# Side-chain replacements in a nanobody against bacterial thioredoxin

The starting design is a 116-residue nanobody (VHH), modelled against a bacterial thioredoxin on a largely hydrophobic patch formed by strands, a helix and nearby loops.

Target sequence: MGERATLVQFSTAFCQPCRATRRILDEVAGMVAGVTHVEVDAEARLDLVRRLGVMRTPTVLVLDAAGRVTRRASGQPRKADVIAALGDAVP

Starting nanobody: QLQLVESGGGLVQAGGSLRLSCTASGSAFDMGWFRQGPGKEREFVAVIEWWGDRTYYVDSVKGRFTISRDNAKNTLYLQMNSLKSEDTAVYYCAASRKLDGEFDYWGKGTRVTVSS

Co-folded model of the target and the binder:
């Protein structure tokens, strides 16, 4: 979990949009101090997938410093949308 | 990276109560308590999950112990009521900064002794 924000990505194997999303989130986390990217294998964590209502992969959650979900994206996000969502999580 | 510091341990009479605290140097996903009694292996006591604050306990403490957390203070608590001599142990705070079901960070522990 990052000091200022966390980008949580749910992924499965054999998922090209998941690989593209990983690259975007790694890049954004590298650009903003205190931001960490955490990737979850959705098949290994079906319990968490069900509780969070994750319906498809990739799914990205943006967490604030307290670990609260501030934004959610289903499907591959655009880099600009991830950056904007971080603005909501990091005051 | 993440530092965990337990406090609140001590000597207490059987039937008594203690509240343990664990202050983390930052946010964590799941947090939990483990304990190691004399001559025993470390055992799970309680966990509070990141999402929804769901809690789980080992059967021997259900109804007597309550785990809780204050995310604003990065602090984990264990309220221990109706203490028994078998609760005597060093209690460890544990935390995860991953969502893989593993605890990656551990405190040094706080000693609880329950006298009869």
């Amino acid at each position: 979990m990052g000091e200022r924000a966390t980008l949580v990505q749910f992924s499965t194997a054999f998922c090209q949009p998941c690989r593209a999303t990983r690259r975007i989130l790694d890049e954004v986390a590298g650009m903003v101090a205190g931001v960490t990217h955490v990737e979850v294998d959705a098949e290994a964590r079906l319990d968490l997938v069900r509780r969070l209502g994750v319906m498809r992969t990739p799914t990205v959650l943006v967490l604030d410093a307290a670990g609260r979900v501030t934004r959610r994206a289903s499907g591959q996000p655009r880099k600009a949308d991830v950056i904007a969502a971080l603005g909501d999580a990091v005051p | 990276q993440l530092q965990l510091v337990e406090s609140g341990g001590g000597l207490v009479q059987a039937g008594g109560s203690l509240r343990l605290s664990c202050t983390a140097s930052g946010s964590a996903f799941d947090m939990g308590w483990f304990r190691q009694g004399p001559g025993k292996e470390r055992e799970f006591v309680a966990v509070i999950e990141w999402w929804g604050d769901r809690t789980y306990y080992v059967d021997s403490v259900k109804g007597r112990f309550t785990i809780s957390r204050d995310n604003a203070k990065n602090t984990l608590y264990l309220q221990m009521n109706s203490l028994k001599s078998e609760d005597t142990a060093v209690y460890y705070c544990a935390a995860s900064r991953k969502l893989d079901g593993e605890f990656d960070y551990w405190g040094k522990g706080t000693r609880v002794t329950v006298s009869s």

Numbering runs sequentially along each chain, without an antibody scheme. The binder's Phe29 rests against the target's Met1, Val38 and Leu63. Binder residues Trp50 and Trp51 together cover the target's Arg51, Leu52, Leu63 and Val69, while binder Leu99 meets target Val40 and Leu48. Polar contacts include a salt bridge from binder Glu49 to target Arg51, and hydrogen bonding from binder Arg97 to the backbone of target Met1.

All structures and all changes in binding here are computed, not measured. Each design is built on, and compared with, the best so far, called the incumbent.

## Alanine in place of Gly101

This design is predicted to bind more weakly, so the start remains the incumbent. Gly101 only grazes the target's Arg45, and with alanine the binder cannot be placed reliably. The loop may need glycine's small size or backbone freedom.

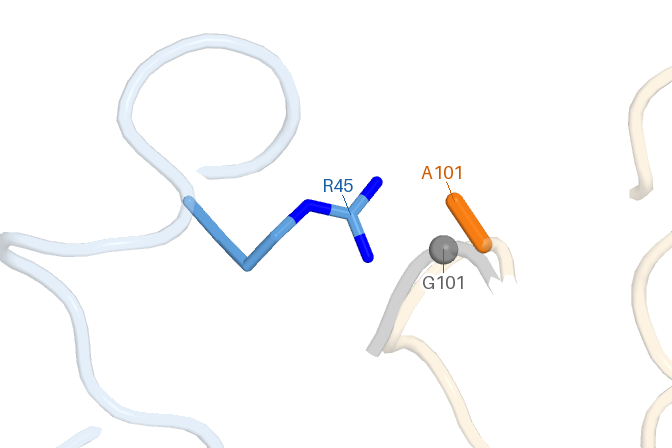
Alanine in place of Gly101 near target Arg45, with the old residue gray, the new one orange and the target blue. Each close-up shows one of several predicted models, with close polar atoms joined by dashes; the text goes by what most predictions agree on, which may be fewer bonds.

## Aspartate in place of Ser96

Predicted binding becomes much tighter, and this design is the new incumbent. Neither serine nor aspartate makes a lasting contact with the target, so direct contacts do not explain the gain. The carboxylate might help organize the loop that carries Leu99.

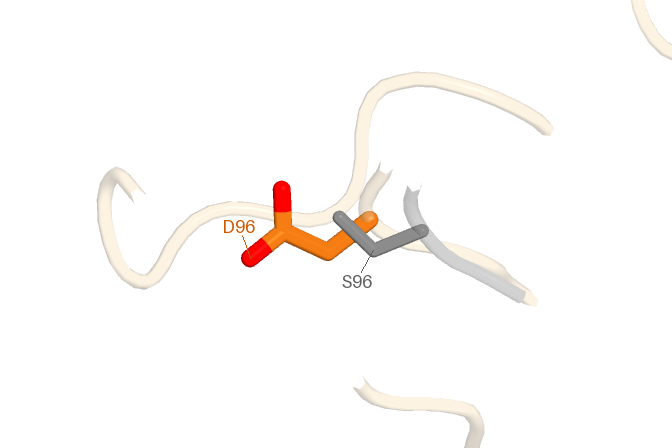
Aspartate in place of Ser96, with no target residue near enough to draw.

## Isoleucine in place of Ala28 and glutamate in place of Leu99

The pair is predicted to bind much more weakly and is dropped. In the incumbent, Ala28 brushes target Met1, while Leu99 nestles against target Val8, Val40 and Leu48. The new design has no dependable pose. Putting a charge among those hydrocarbon side chains is probably costly, though the two replacements are not tested separately.

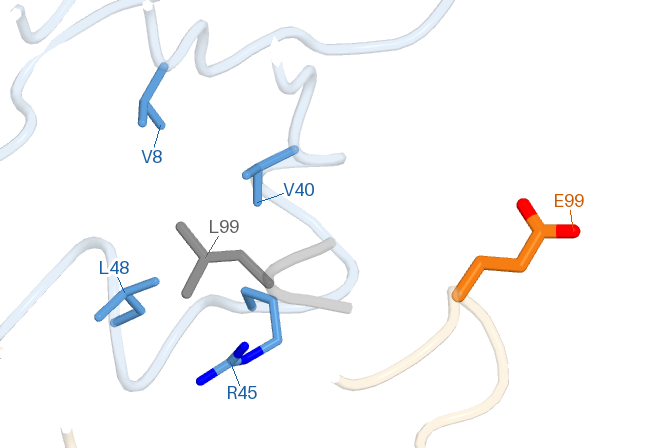
Glutamate in place of Leu99, overlaid on the earlier pose beside target Val8, Val40, Arg45 and Leu48.

## Phenylalanine in place of Ser27

This design is predicted to bind more tightly and takes over, keeping Asp96. Serine lies against the target's Met1, whereas the ring reaches Leu63, Ala66 and Gly67. The binder's Asn71 also gains contact with target Ala66 and a hydrogen bond to its backbone. Wider coverage of the hydrophobic patch plausibly accounts for the improvement.

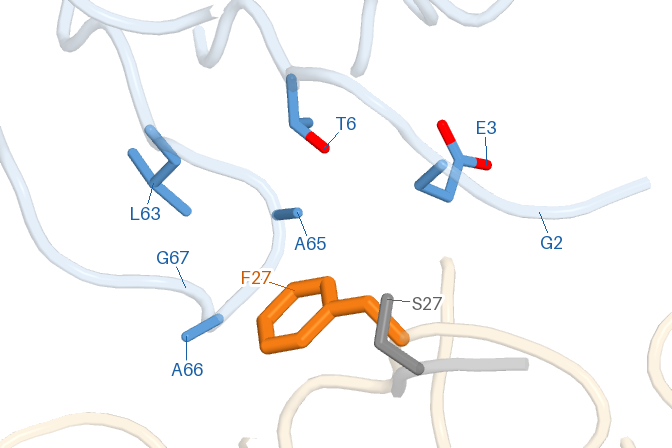
Phenylalanine in place of Ser27, with target residues including Leu63, Ala66 and Gly67.

## Tryptophan in place of Phe29

Much weaker binding is predicted, and Phe29 stays. Its ring fits against Val8, Val38 and Leu63 on the target's strands, and with tryptophan no convincing complex emerges. Both residues are aromatic, so the likely problem is the indole's greater bulk.

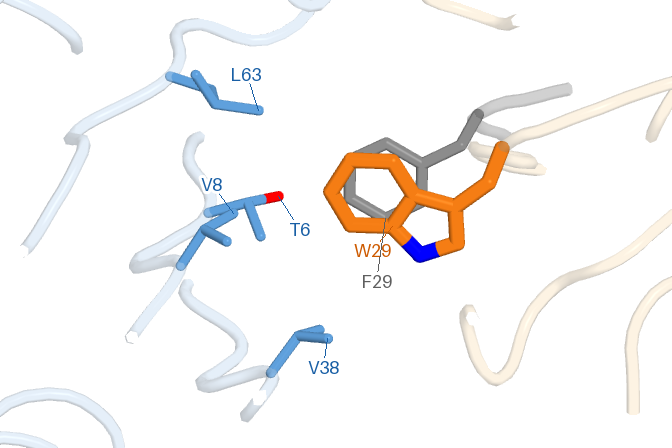
Tryptophan in place of Phe29 among target Thr6, Val8, Val38 and Leu63.

## Tyrosine in place of Glu49

The design is expected to bind much more weakly, leaving the incumbent unchanged. Glutamate's salt bridge to target Arg51 disappears, and tyrosine finds no stable partner. The binder's Trp51 also loses its backbone hydrogen bond to that arginine, and a new contact between binder Trp50 and target Leu48 does not compensate. The acid may hold the arginine in position for its neighbours.

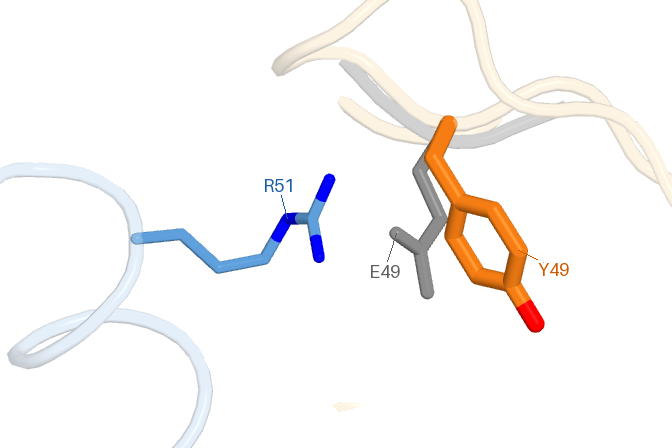
Tyrosine in place of Glu49 beside target Arg51.

## Glutamine in place of Trp51

Modelled binding is far weaker, so the replacement is discarded. The binder's Trp51 lies across target Arg51, Leu52 and Val69, and hydrogen-bonds with the arginine through both backbone and side chain. Glutamine merely skims Arg51 and Leu52, presumably lacking the broad nonpolar face needed here. Binder Trp50 picks up packing against target Gly67, but binder Phe29 loses target Val38.

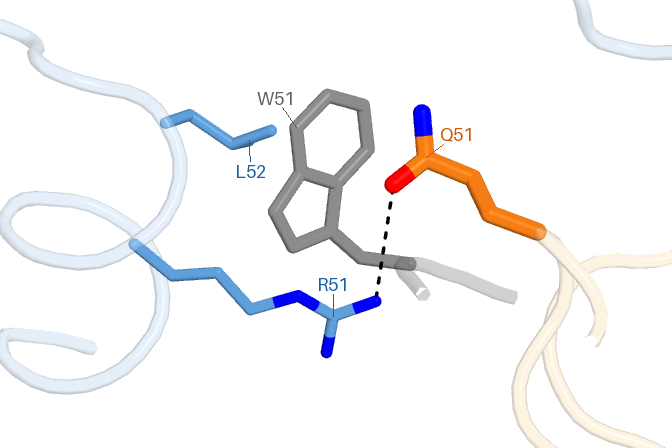
Glutamine in place of Trp51 near target Arg51 and Leu52, with the old binder overlaid on the new pose.

## Tyrosine in place of Arg97 and methionine in place of Leu99

Together these are predicted to bind much more weakly, and neither is kept. In the incumbent, Arg97 forms a salt bridge with target Glu3, and Leu99 sits against target Val40 and Leu48. The new design's placement is uncertain. Flexible methionine may fit less well than branched leucine, but the tyrosine could equally be responsible.

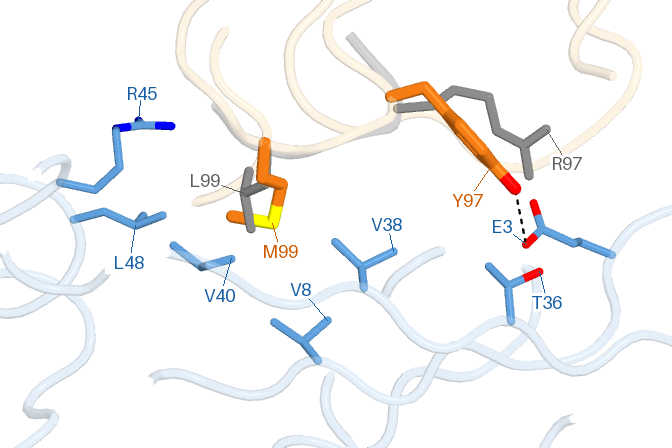
Tyrosine in place of Arg97 and methionine in place of Leu99, with target residues including Glu3, Val40 and Leu48.

## Tryptophan in place of Gly101

The prediction is for much weaker binding, and glycine stays. Tryptophan does press against target Arg45, which glycine hardly reaches, so added contact alone is not enough. Taken with the alanine result, this suggests that the loop tolerates a side chain poorly here.

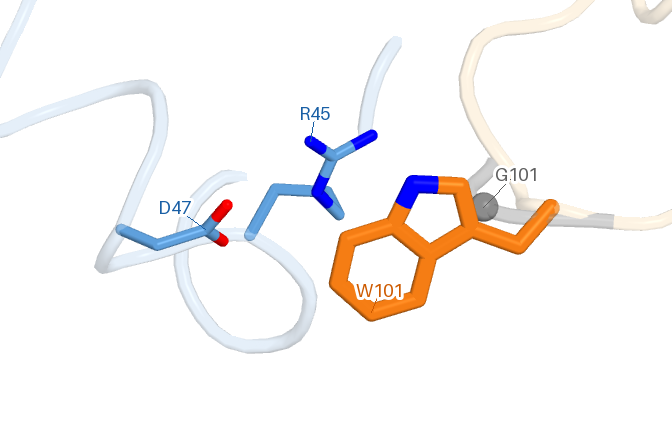
Tryptophan in place of Gly101 near target Arg45 and Asp47.

## Serine in place of Trp51

This design is computed to bind far more weakly and is set aside. It gives no trustworthy pose to inspect, but serine is probably too small and polar to replace the indole over target Arg51, Leu52 and Val69.

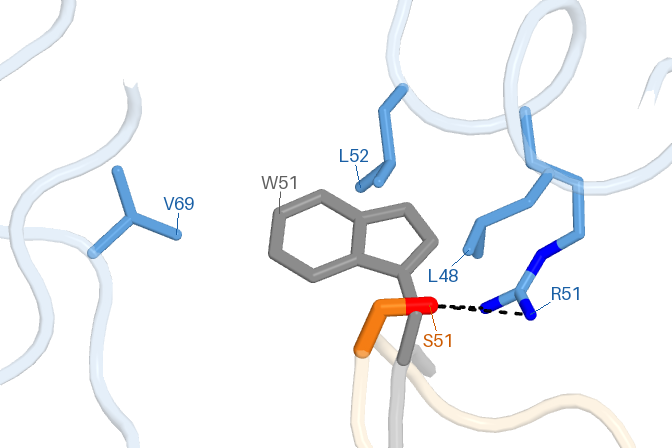
Serine in place of Trp51, with target Leu48, Arg51, Leu52 and Val69.

## Serine in place of Trp51 and arginine in place of Lys98

Predicted binding is again much weaker, and the incumbent holds. Lys98 has only glancing contact with target Val38 and Val40, and the new complex cannot be modelled with confidence. Exchanging one positive residue for another evidently does not make up for the missing tryptophan.

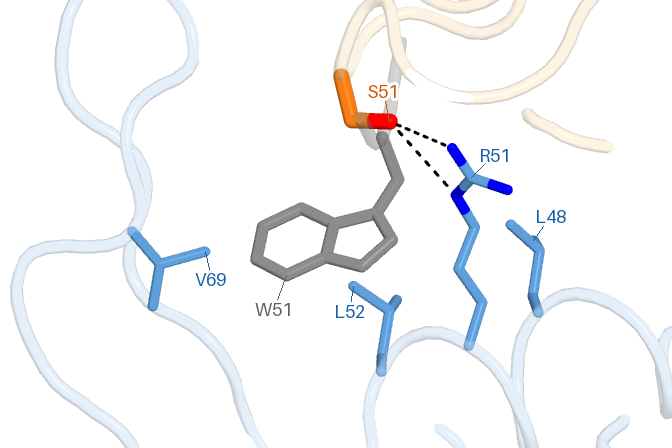
Serine in place of Trp51 in the double replacement, with target Leu48, Arg51, Leu52 and Val69.

## Glycine in place of Asp53 and serine in place of Arg97

This pair is predicted to bind more tightly, and both join Phe27 and Asp96 in the incumbent. Position 53 has no persistent target contact before or after. Serine gives up arginine's salt bridge to target Glu3 and only brushes Val38, while binder Asn71 loses its hydrogen bond to target Ala66. These contacts do not explain the gain, and neither replacement can be credited alone.

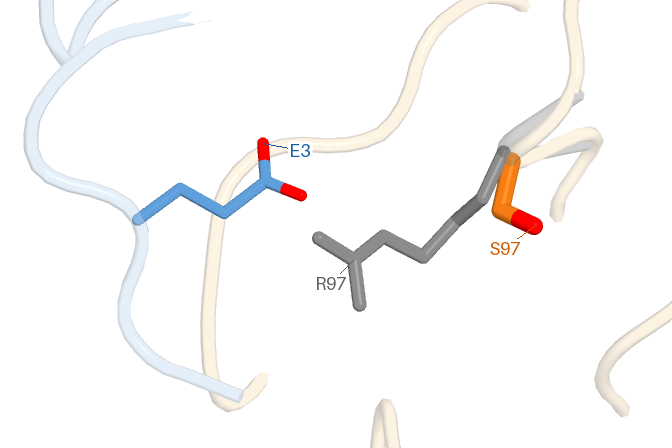
Serine in place of Arg97 beside target Glu3.

## Isoleucine in place of Trp51

Weaker binding is predicted, so tryptophan remains. Isoleucine contacts target Leu48, Arg51 and Leu52 and keeps its own backbone's hydrogen bond to the arginine. It loses Val69 and the indole's bond to the arginine backbone. Retained hydrophobic packing may be why the penalty is milder than with glutamine or serine.

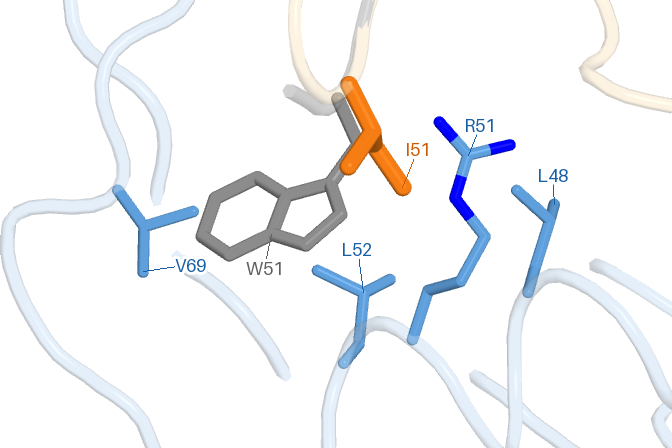
Isoleucine in place of Trp51 among target Leu48, Arg51, Leu52 and Val69.

## Tyrosine in place of Asp100

The design is expected to bind more weakly and is not carried forward. Aspartate lightly touches target Arg45, and tyrosine makes only marginal contact with Arg45 and Glu39. Removing a negative charge near the arginine may matter, but such faint contacts settle little.

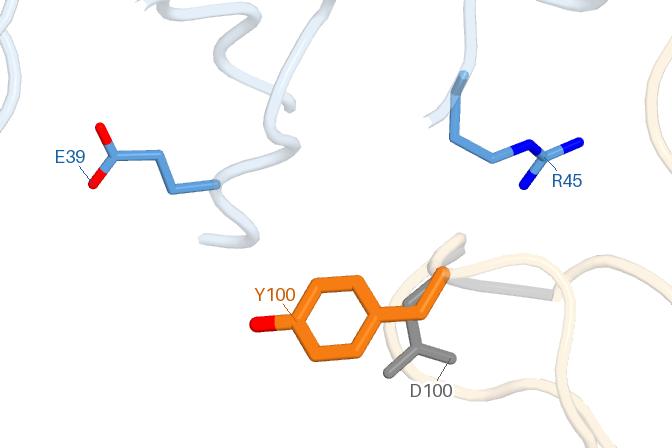
Tyrosine in place of Asp100 near target Glu39 and Arg45.

## Alanine in place of Trp50

Computed binding weakens sharply, and the incumbent stands. Trp50 covers target Leu52 and Leu63 and hydrogen-bonds to the Gly67 backbone, none of which alanine does. The binder's Trp51 takes over the Leu63 and Gly67 contacts but loses packing against target Arg51 and the bond to its backbone. Binder Phe29 also loses Leu63. One tryptophan apparently cannot do both jobs.

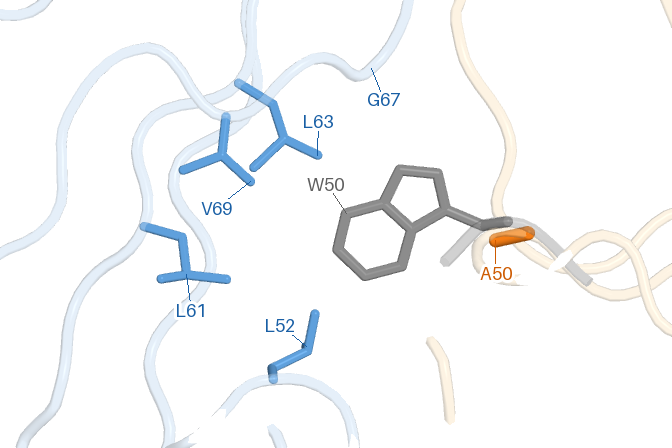
Alanine in place of Trp50, with target Leu52, Leu61, Leu63, Gly67 and Val69.

## Glutamine in place of Leu99

With glutamine the nanobody is predicted to bind much more weakly, so leucine is retained. Leu99 contacts target Val40 and Leu48, and its backbone hydrogen-bonds to Arg45. No reliable pose is found after the replacement. A polar amide probably suits this greasy site poorly, consistent with the design containing glutamate here.

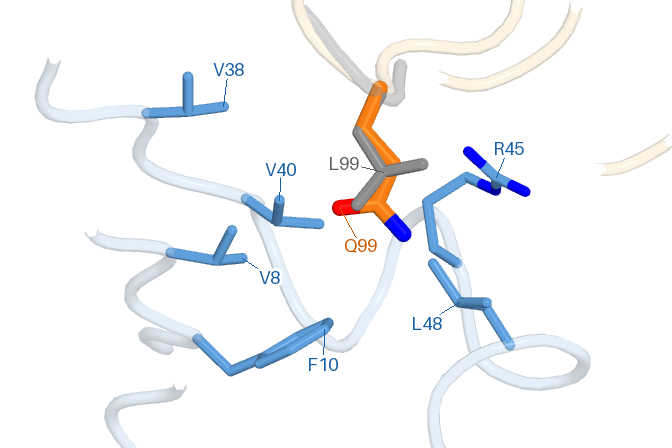
Glutamine in place of Leu99, overlaid on the earlier pose, with target residues including Val40, Arg45 and Leu48.

## What this target wants from a binder

The best design of the series carries Phe27, Gly53, Asp96 and Ser97, and is predicted to bind much more tightly than the start.

Final nanobody: QLQLVESGGGLVQAGGSLRLSCTASGFAFDMGWFRQGPGKEREFVAVIEWWGGRTYYVDSVKGRFTISRDNAKNTLYLQMNSLKSEDTAVYYCAADSKLDGEFDYWGKGTRVTVSS

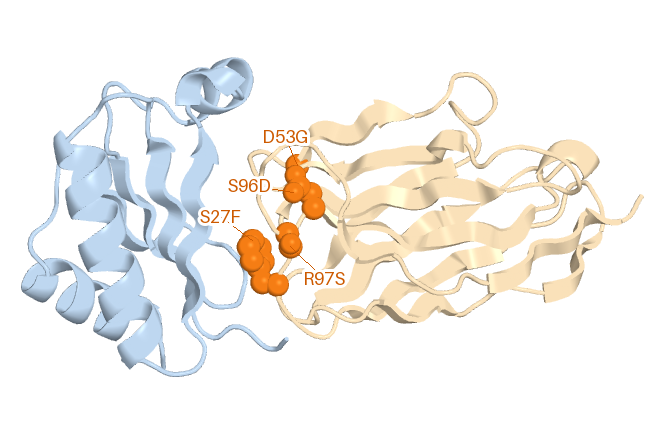
The final complex, with the target pale blue, the binder pale orange and side chains that differ from the start as orange spheres.

The predictions favor well-fitted hydrophobic side chains across the patch. On the binder, that means phenylalanine at 27 against target Leu63, Ala66 and Gly67, phenylalanine at 29 over the strands, and leucine at 99 against target Val40 and Leu48. Tryptophans at 50 and 51 each combine broad packing with hydrogen bonding to the target's backbone, and glutamate at 49 pairs with target Arg51.

Away from the main contacts, the predictions favor the binder's Asp96, Asp100 and Gly101, along with Gly53 and Ser97 as a pair. They argue against enlarging Phe29, shrinking either tryptophan, making position 51 or 99 polar, losing the acid at 49, or adding a side chain at 101.